Researcher: What does the starting design look like, and how does it sit? The target is the Xcc1710-like domain-containing protein from Beggiatoa, possibly just one domain of it: MMKLHLDGADNIYFVQAYDHDSVTIREKRYCDNLLVMPKRLEIWTATAFAALTIADFSLLTTWKPEVVLLGTADKLRFPPTEILSSLIQQGIGVEVMDRYAACRTFNILVAEGRDVAAALLFH

The binder is a 69-residue minibinder: SLMIMMYELIVEAEKQFGGNEEKIIEFLMEMTGFTEEEIKKLYKLAKKGDLESLKEMKKILEEIMKKRQ

Backbone model:
């Protein structure tokens, strides 16, 4: 009965590499804004930091991570609190940082077994 | 967490010293008080950065902190 779970570690999303324009996760290079958790990955509907809306976070309220790492592109930017209101109301933590720090922090929290989401913006 | 702090300190050291490993290790020893052997292990694991390496880093950091209580 040993064939059942060859997909354990292979099913964990983990940032393998990143550069200015992309992140590589499970050997795929993504140049789109992303939402990622250990077991979930989606192309994010958000287009850019300056255009963020409350609706951009709706999928994360469904996923209900313990914490969201908001990677605000190449440098740290703080969004208006209003756009994070759905996350705050559900008790979901939000940490704001640049995209590179978000990739690194995501990997560390995944390695610690935490239920973390990264919301990654390229712009 | 101690893992995030250590990892980010390594990232800052690489920025400051441009990949000069000898200077990076010296800096990390001074900032942490860890031995050269401990820093070399942590640095190598952080550079590899895969899931297994990060789990091993956490284990090593926990052992270091335990010995210093």
């Amino acid at each position: 009965m040993m064939k059942l779970h060859l997909d354990g570690a292979d099913n964990i999303y983990f940032v393998q590499a990143y550069d200015h324009d992309s992140v590589t996760i499970r050997e795929k290079r993504y140049c789109d804004n992303l939402l990622v958790m250990p077991k979930r990955l989606e192309i994010w509907t958000a287009t850019a930091f300056a255009a963020l809306t409350i609706a951009d976070f709706s999928l994360l309220t469904t996923w209900k991570p313990e914490v969201v790492l908001l990677g605000t592109a190449d440098k740290l930017r703080f969004p208006p609190t209003e756009i994070l209101s759905s996350l705050i109301q559900q008790g979901i933590g939000v940490e704001v940082m640049d995209r590179y720090a978000a990739c690194r922090t995501f990997n560390i929290l995944v390695a610690e077994g935490r239920d973390v989401a990264a919301a990654l913006l390229f712009h | 967490s101690l893992m995030i702090m250590m990892y980010e300190l390594i990232v800052e050291a690489e920025k400051q010293f441009g990949g000069n490993e000898e200077k990076i290790i010296e800096f990390l020893m001074e900032m942490t008080g860890f031995t050269e052997e401990e820093i070399k292990k942590l640095y190598k694991l952080a550079k590899k950065g895969d899931l297994e390496s990060l789990k091993e880093m956490k284990k090593i950091l926990e052992e270091i902190m335990k010995k210093r209580q």

Modeller: Every structure and effect on binding here is a computed guess, presumably reasonable but never measured. The binder docks through its first and fourth helices. In helix 1, Met3, Ile4 and Tyr7 rest on the target's Ile108, while Tyr7 and Val11 lie against its Arg104, with which Glu8 forms a salt bridge. In helix 4, Leu51, Leu54, Lys55 and Lys58 cover the target's Phe14 and much of the helical stretch from Asn107 to Glu112.

Researcher: What does L54I+K55L+K58R do?

Modeller: It is predicted to diminish binding. Before the change, Leu54 touches the target's Phe14, Asn107, Ile108 and Ala111, and the lysines meet Ala111 and Glu112. The mutant has no reliable pose, so no single mutation can be blamed.

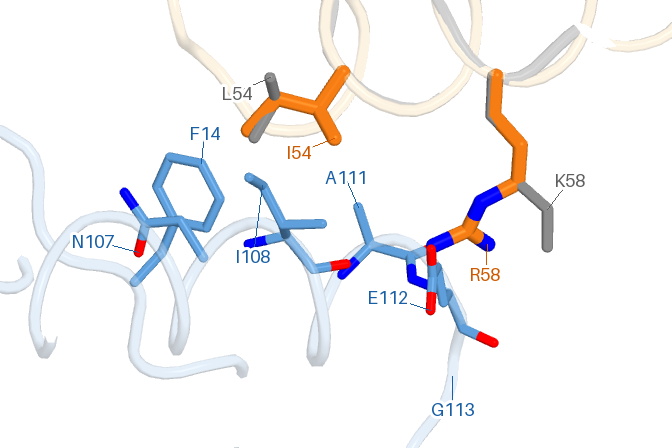
L54I and K58R overlaid on the earlier pose near target Phe14, Ile108 and Glu112, with old side chains gray, new ones orange and target residues blue. These views use one predicted model apiece and draw its polar contacts as dashes; the description keeps to bonds found in a majority of the models.

Researcher: And S1T+Y7L?

Modeller: The pair is expected to hurt. Ser1 only grazes the target's Glu112, but Tyr7 lies on its Arg104 and Ile108. Losing that ring is a plausible cause, though the mutant's placement is too uncertain to tell.

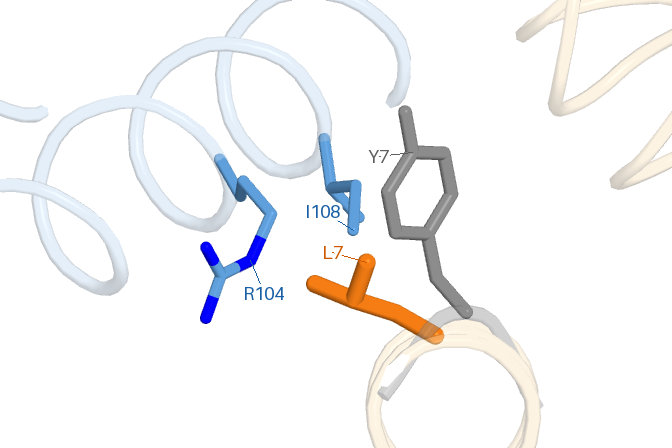
Y7L overlaid on the earlier pose, beside target Arg104 and Ile108.

Researcher: How about Y7F+M57F+K58V?

Modeller: This is predicted to boost binding and becomes the current lead. Phe7 keeps the tyrosine's contacts, and position 57 has no lasting contact either way. Val58 reaches the target's Ala111 as well as Glu112. Meanwhile Met3 trades the target's Ile108 for Glu112, and Leu54 leaves Ala111. Valine's nonpolar packing may contribute, but the mutations share the credit.

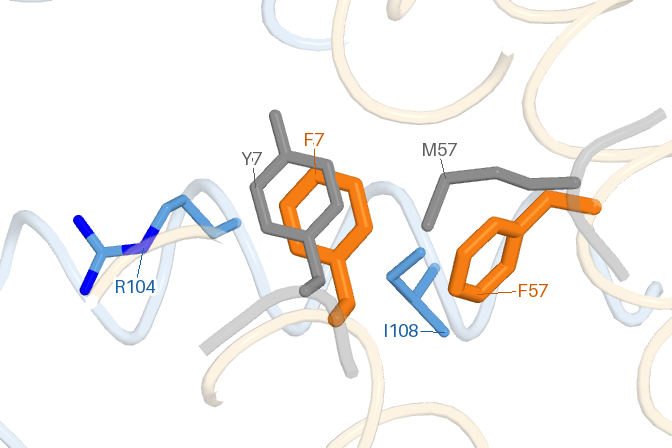
Y7F and M57F, with target Arg104 and Ile108.

Researcher: What happens with F7M+L54I?

Modeller: It is expected to hurt badly. The ring on the target's Arg104 and Ile108 goes, and the neighbor of its Phe14 becomes beta-branched. Either could matter, and no trustworthy pose emerges.

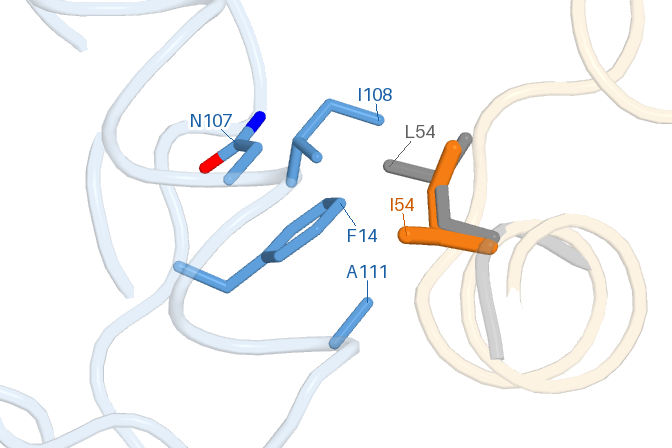
L54I overlaid on the earlier pose, near target Phe14, Asn107, Ile108 and Ala111.

Researcher: And E8H alone?

Modeller: Histidine is predicted to diminish binding, and leaves the pose uncertain. Being mostly neutral, it probably cannot replace Glu8's salt bridge to the target's Arg104.

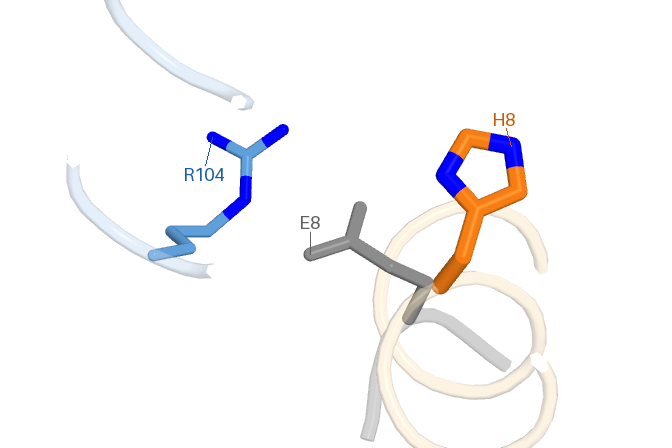
E8H beside target Arg104.

Researcher: What about M3G?

Modeller: It is expected to help, and is carried forward. Met3 leans on the target's Glu112, whereas Gly3 just brushes Glu112 and Ile108. The binder's Ser1 now hydrogen-bonds to Glu112, and its Leu51 reaches the target's Ile12. Removing the side chain may let the start of the helix settle closer.

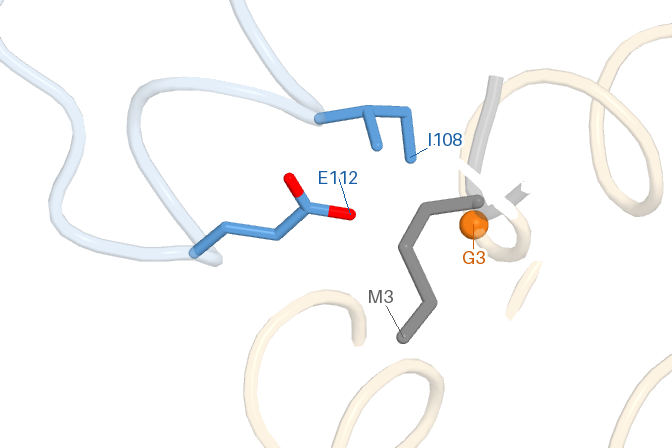
M3G with target Ile108 and Glu112.

Researcher: What comes of E8R+L51M?

Modeller: Together they are predicted to diminish binding sharply, with no dependable pose. Arg8 replaces the salt bridge with a charge that should repel the target's Arg104. Methionine might also alter Leu51's fit on the target's Ile12, Phe14 and Ala111, but the effects cannot be separated.

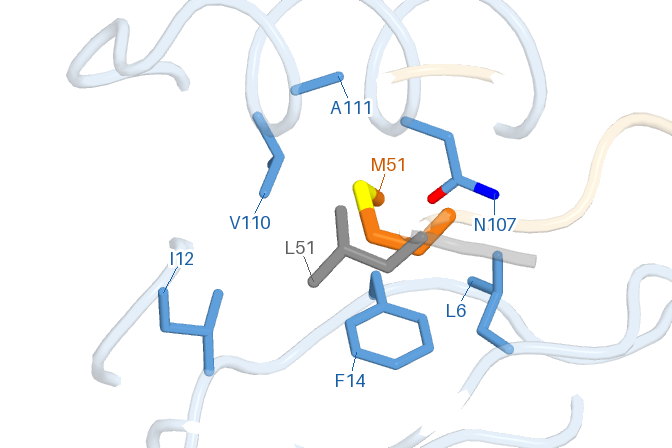
L51M near target Ile12, Phe14, Val110 and Ala111.

Researcher: And I4V?

Modeller: Valine is predicted to boost binding, giving a new lead. It touches the target's Thr105, Ile108 and Leu109, as isoleucine does by this stage, and the binder's Leu51 picks up the target's Ala9. The smaller side chain may fit more snugly, though its contacts do not show why.

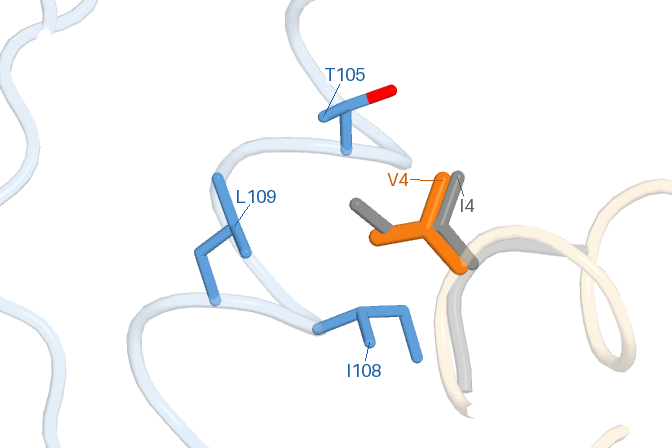
I4V against target Thr105, Ile108 and Leu109.

Researcher: How does G3Y fare?

Modeller: It is expected to hurt severely. Glycine sits lightly by the target's Ile108 and Glu112, while tyrosine yields no credible pose. Together with the methionine result, this suggests there is little room here.

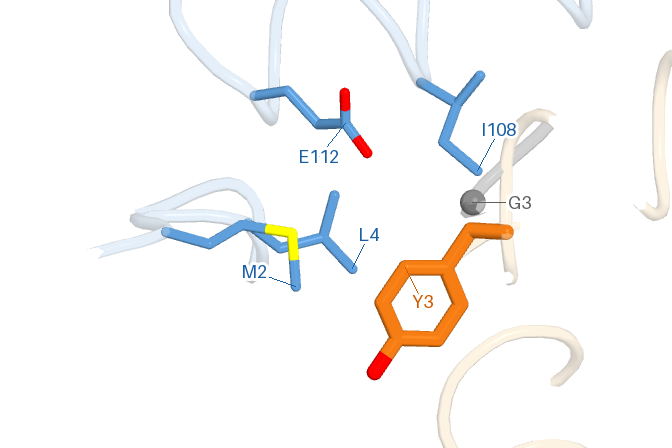
G3Y near target Met2, Leu4, Ile108 and Glu112.

Researcher: What about E8Q?

Modeller: A large drop in binding is predicted. Gln8 has no stable contact with the target, the binder shifts, and its Leu51 loses the target's Ala9 and Ile12. Glutamine has nearly glutamate's shape, so the charge seems to be what holds the target's Arg104.

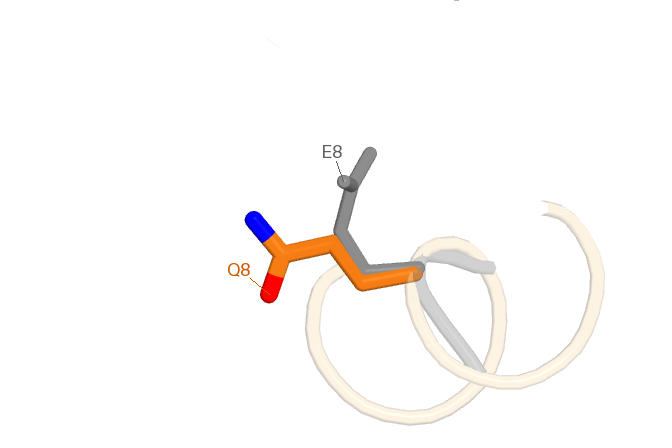
E8Q, with the old binder overlaid on the new pose and no target residue near enough to draw.

Researcher: And D50E+L54F?

Modeller: That mutant is predicted to diminish binding greatly. Position 50 skims the target's Phe14 either way. Phe54 keeps the target's Asn107 and Ile108 but loses Phe14, Leu51 loses Ala9, and the binder's Lys15 comes near the like-charged Arg104. The bulky ring may disturb the fit, although it is not tested alone.

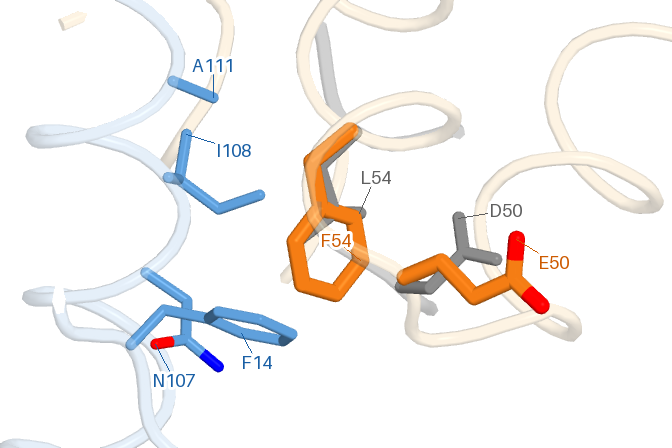
L54F and D50E near target Phe14, Asn107, Ile108 and Ala111.

Researcher: What does L54A do?

Modeller: Predicted binding is essentially unchanged, and the current lead keeps leucine. Ala54 retains the target's Phe14 but gives up Asn107 and Ile108, and Leu51 loses Ala9 and Ala111. Those contacts apparently matter less than the structure suggests.

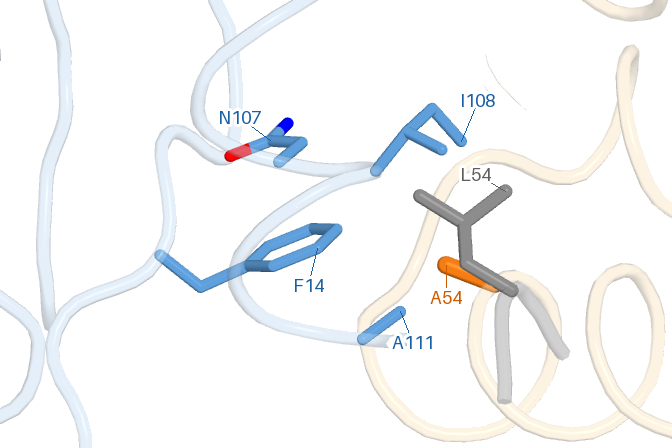
L54A with target Phe14, Asn107, Ile108 and Ala111.

Researcher: How about K55R+I60V?

Modeller: The combination is expected to help, and both mutations stay. Arg55 rests on the target's Ala111 just as lysine does, and position 60 makes no persistent contact. The contacts leave the gain unexplained.

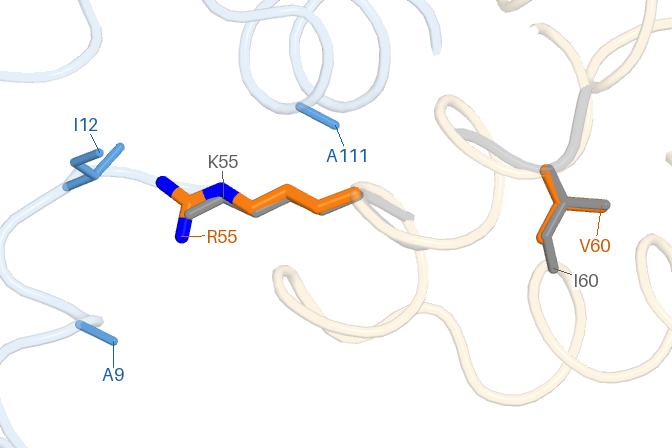
K55R and I60V, with target Ala9, Ile12 and Ala111.

Researcher: And F7Y?

Modeller: Restoring tyrosine is predicted to boost binding, so it joins the current lead. Both rings lie on the target's Arg104 and Ile108. The hydroxyl may suit the polar surroundings of the arginine, though no new hydrogen bond appears. This also suggests that the earlier triple mutant owes its gain to M57F, K58V or both.

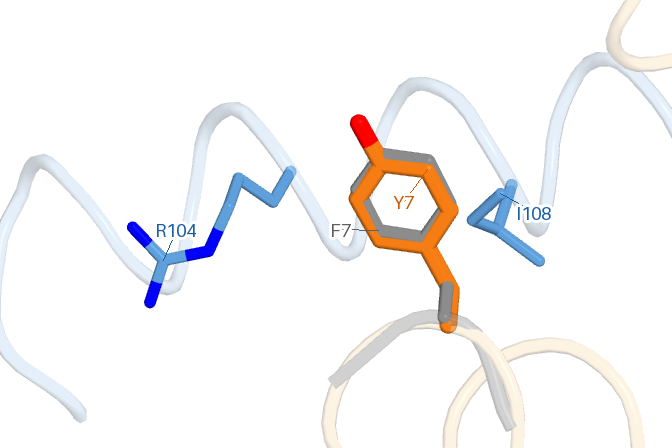
F7Y against target Arg104 and Ile108.

Researcher: What about V58N?

Modeller: Asparagine is expected to hurt. It hydrogen-bonds to the backbone of the target's Ile108 and still touches Glu112, but loses Ala111. The new bond may not repay the lost packing and the cost of stripping water from an amide.

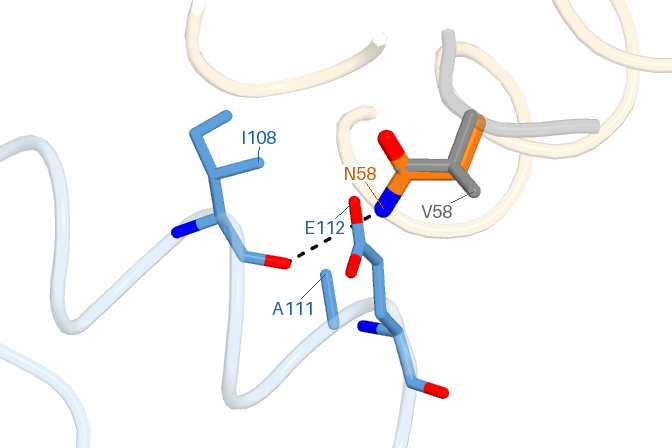
V58N with target Ile108, Ala111 and Glu112.

Researcher: And L51A?

Modeller: That is predicted to diminish binding. Leucine spans the target's Ile12, Phe14 and Ala111, while alanine reaches only Phe14, probably leaving this hydrophobic patch underfilled.

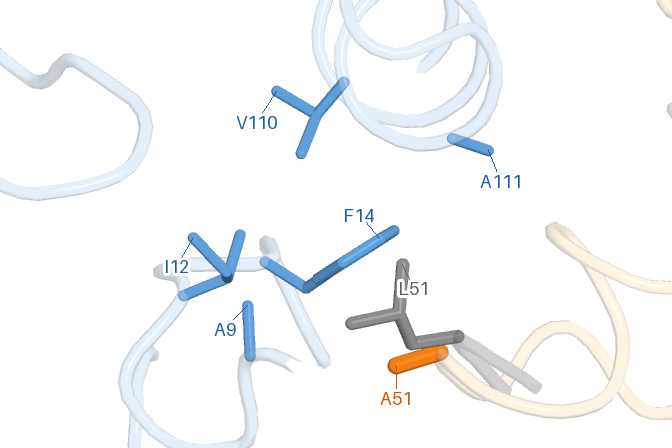
L51A near target Ile12, Phe14 and Ala111.

Researcher: What happens with S1N+E8D+L54G?

Modeller: It is expected to hurt a great deal, and the pose is unresolved. The mutations alter the hydrogen-bond partner of the target's Glu112, shorten the acid reaching for its Arg104, and put helix-weakening glycine beside its Phe14. Any of them could be responsible.

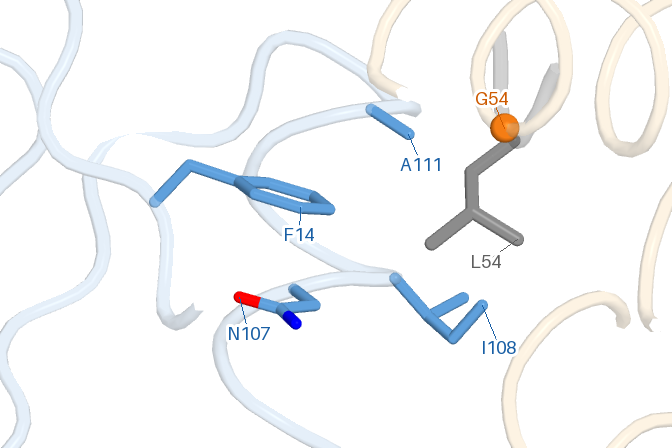
L54G overlaid on the earlier pose, near target Phe14, Asn107, Ile108 and Ala111.

Researcher: And E8L?

Modeller: Leucine is predicted to diminish binding steeply. The salt bridge gives way to glancing contact with the target's Arg104 and Thr105, which again points to a need for the negative charge.

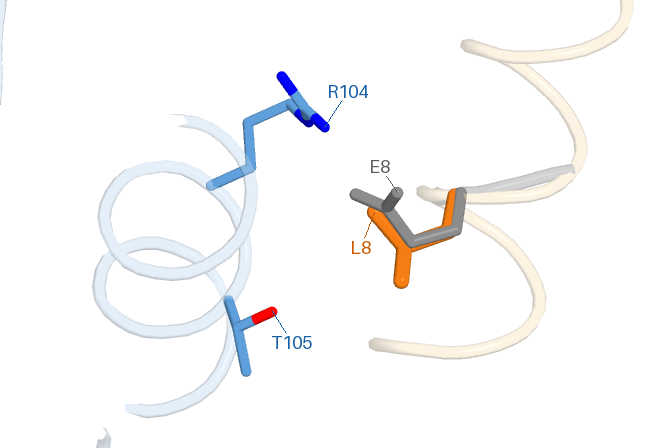
E8L beside target Arg104 and Thr105.

Researcher: Which design comes out best overall?

Modeller: The current lead, M3G+I4V+K55R+M57F+K58V+I60V relative to the start, is predicted to bind far better and has a confidently modelled interface: SLGVMMYELIVEAEKQFGGNEEKIIEFLMEMTGFTEEEIKKLYKLAKKGDLESLREFVKVLEEIMKKRQ

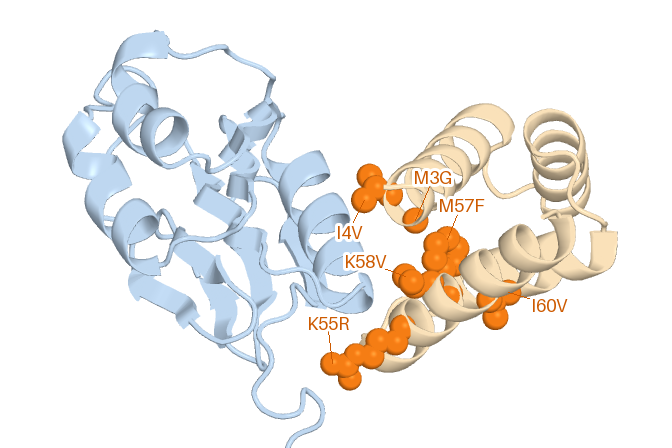
The whole final complex, with the target pale blue, the binder pale orange and side chains that differ from the start as orange spheres.

Researcher: So what does this target want from a binder?

Modeller: The predictions favor glutamate at binder position 8, paired with the target's Arg104. At position 7 they favor a ring across Arg104 and Ile108, with tyrosine ahead of phenylalanine, and Val11 also rests on that arginine. The start of helix 1 does best small. Gly3's backbone and Ser1 hydrogen-bond to the target's Glu112 in the final model, and Val4 fits against its Thr105, Ile108 and Leu109.

On helix 4, they favor Leu51 over the target's Ile12, Phe14 and Ala111, and nonpolar Val58 against Ala111 and Glu112. Position 54 accepts leucine or alanine. Arg55, Phe57 and Val60 arrive only in combinations, so their individual worth is unknown.

The changes to avoid, by these predictions, are removing the charge at 8, adding bulk at 3, trimming 51 to alanine and putting asparagine at 58. Nonaromatic residues at 7, and isoleucine, phenylalanine or glycine at 54, also look risky, though that evidence comes only from combined mutations.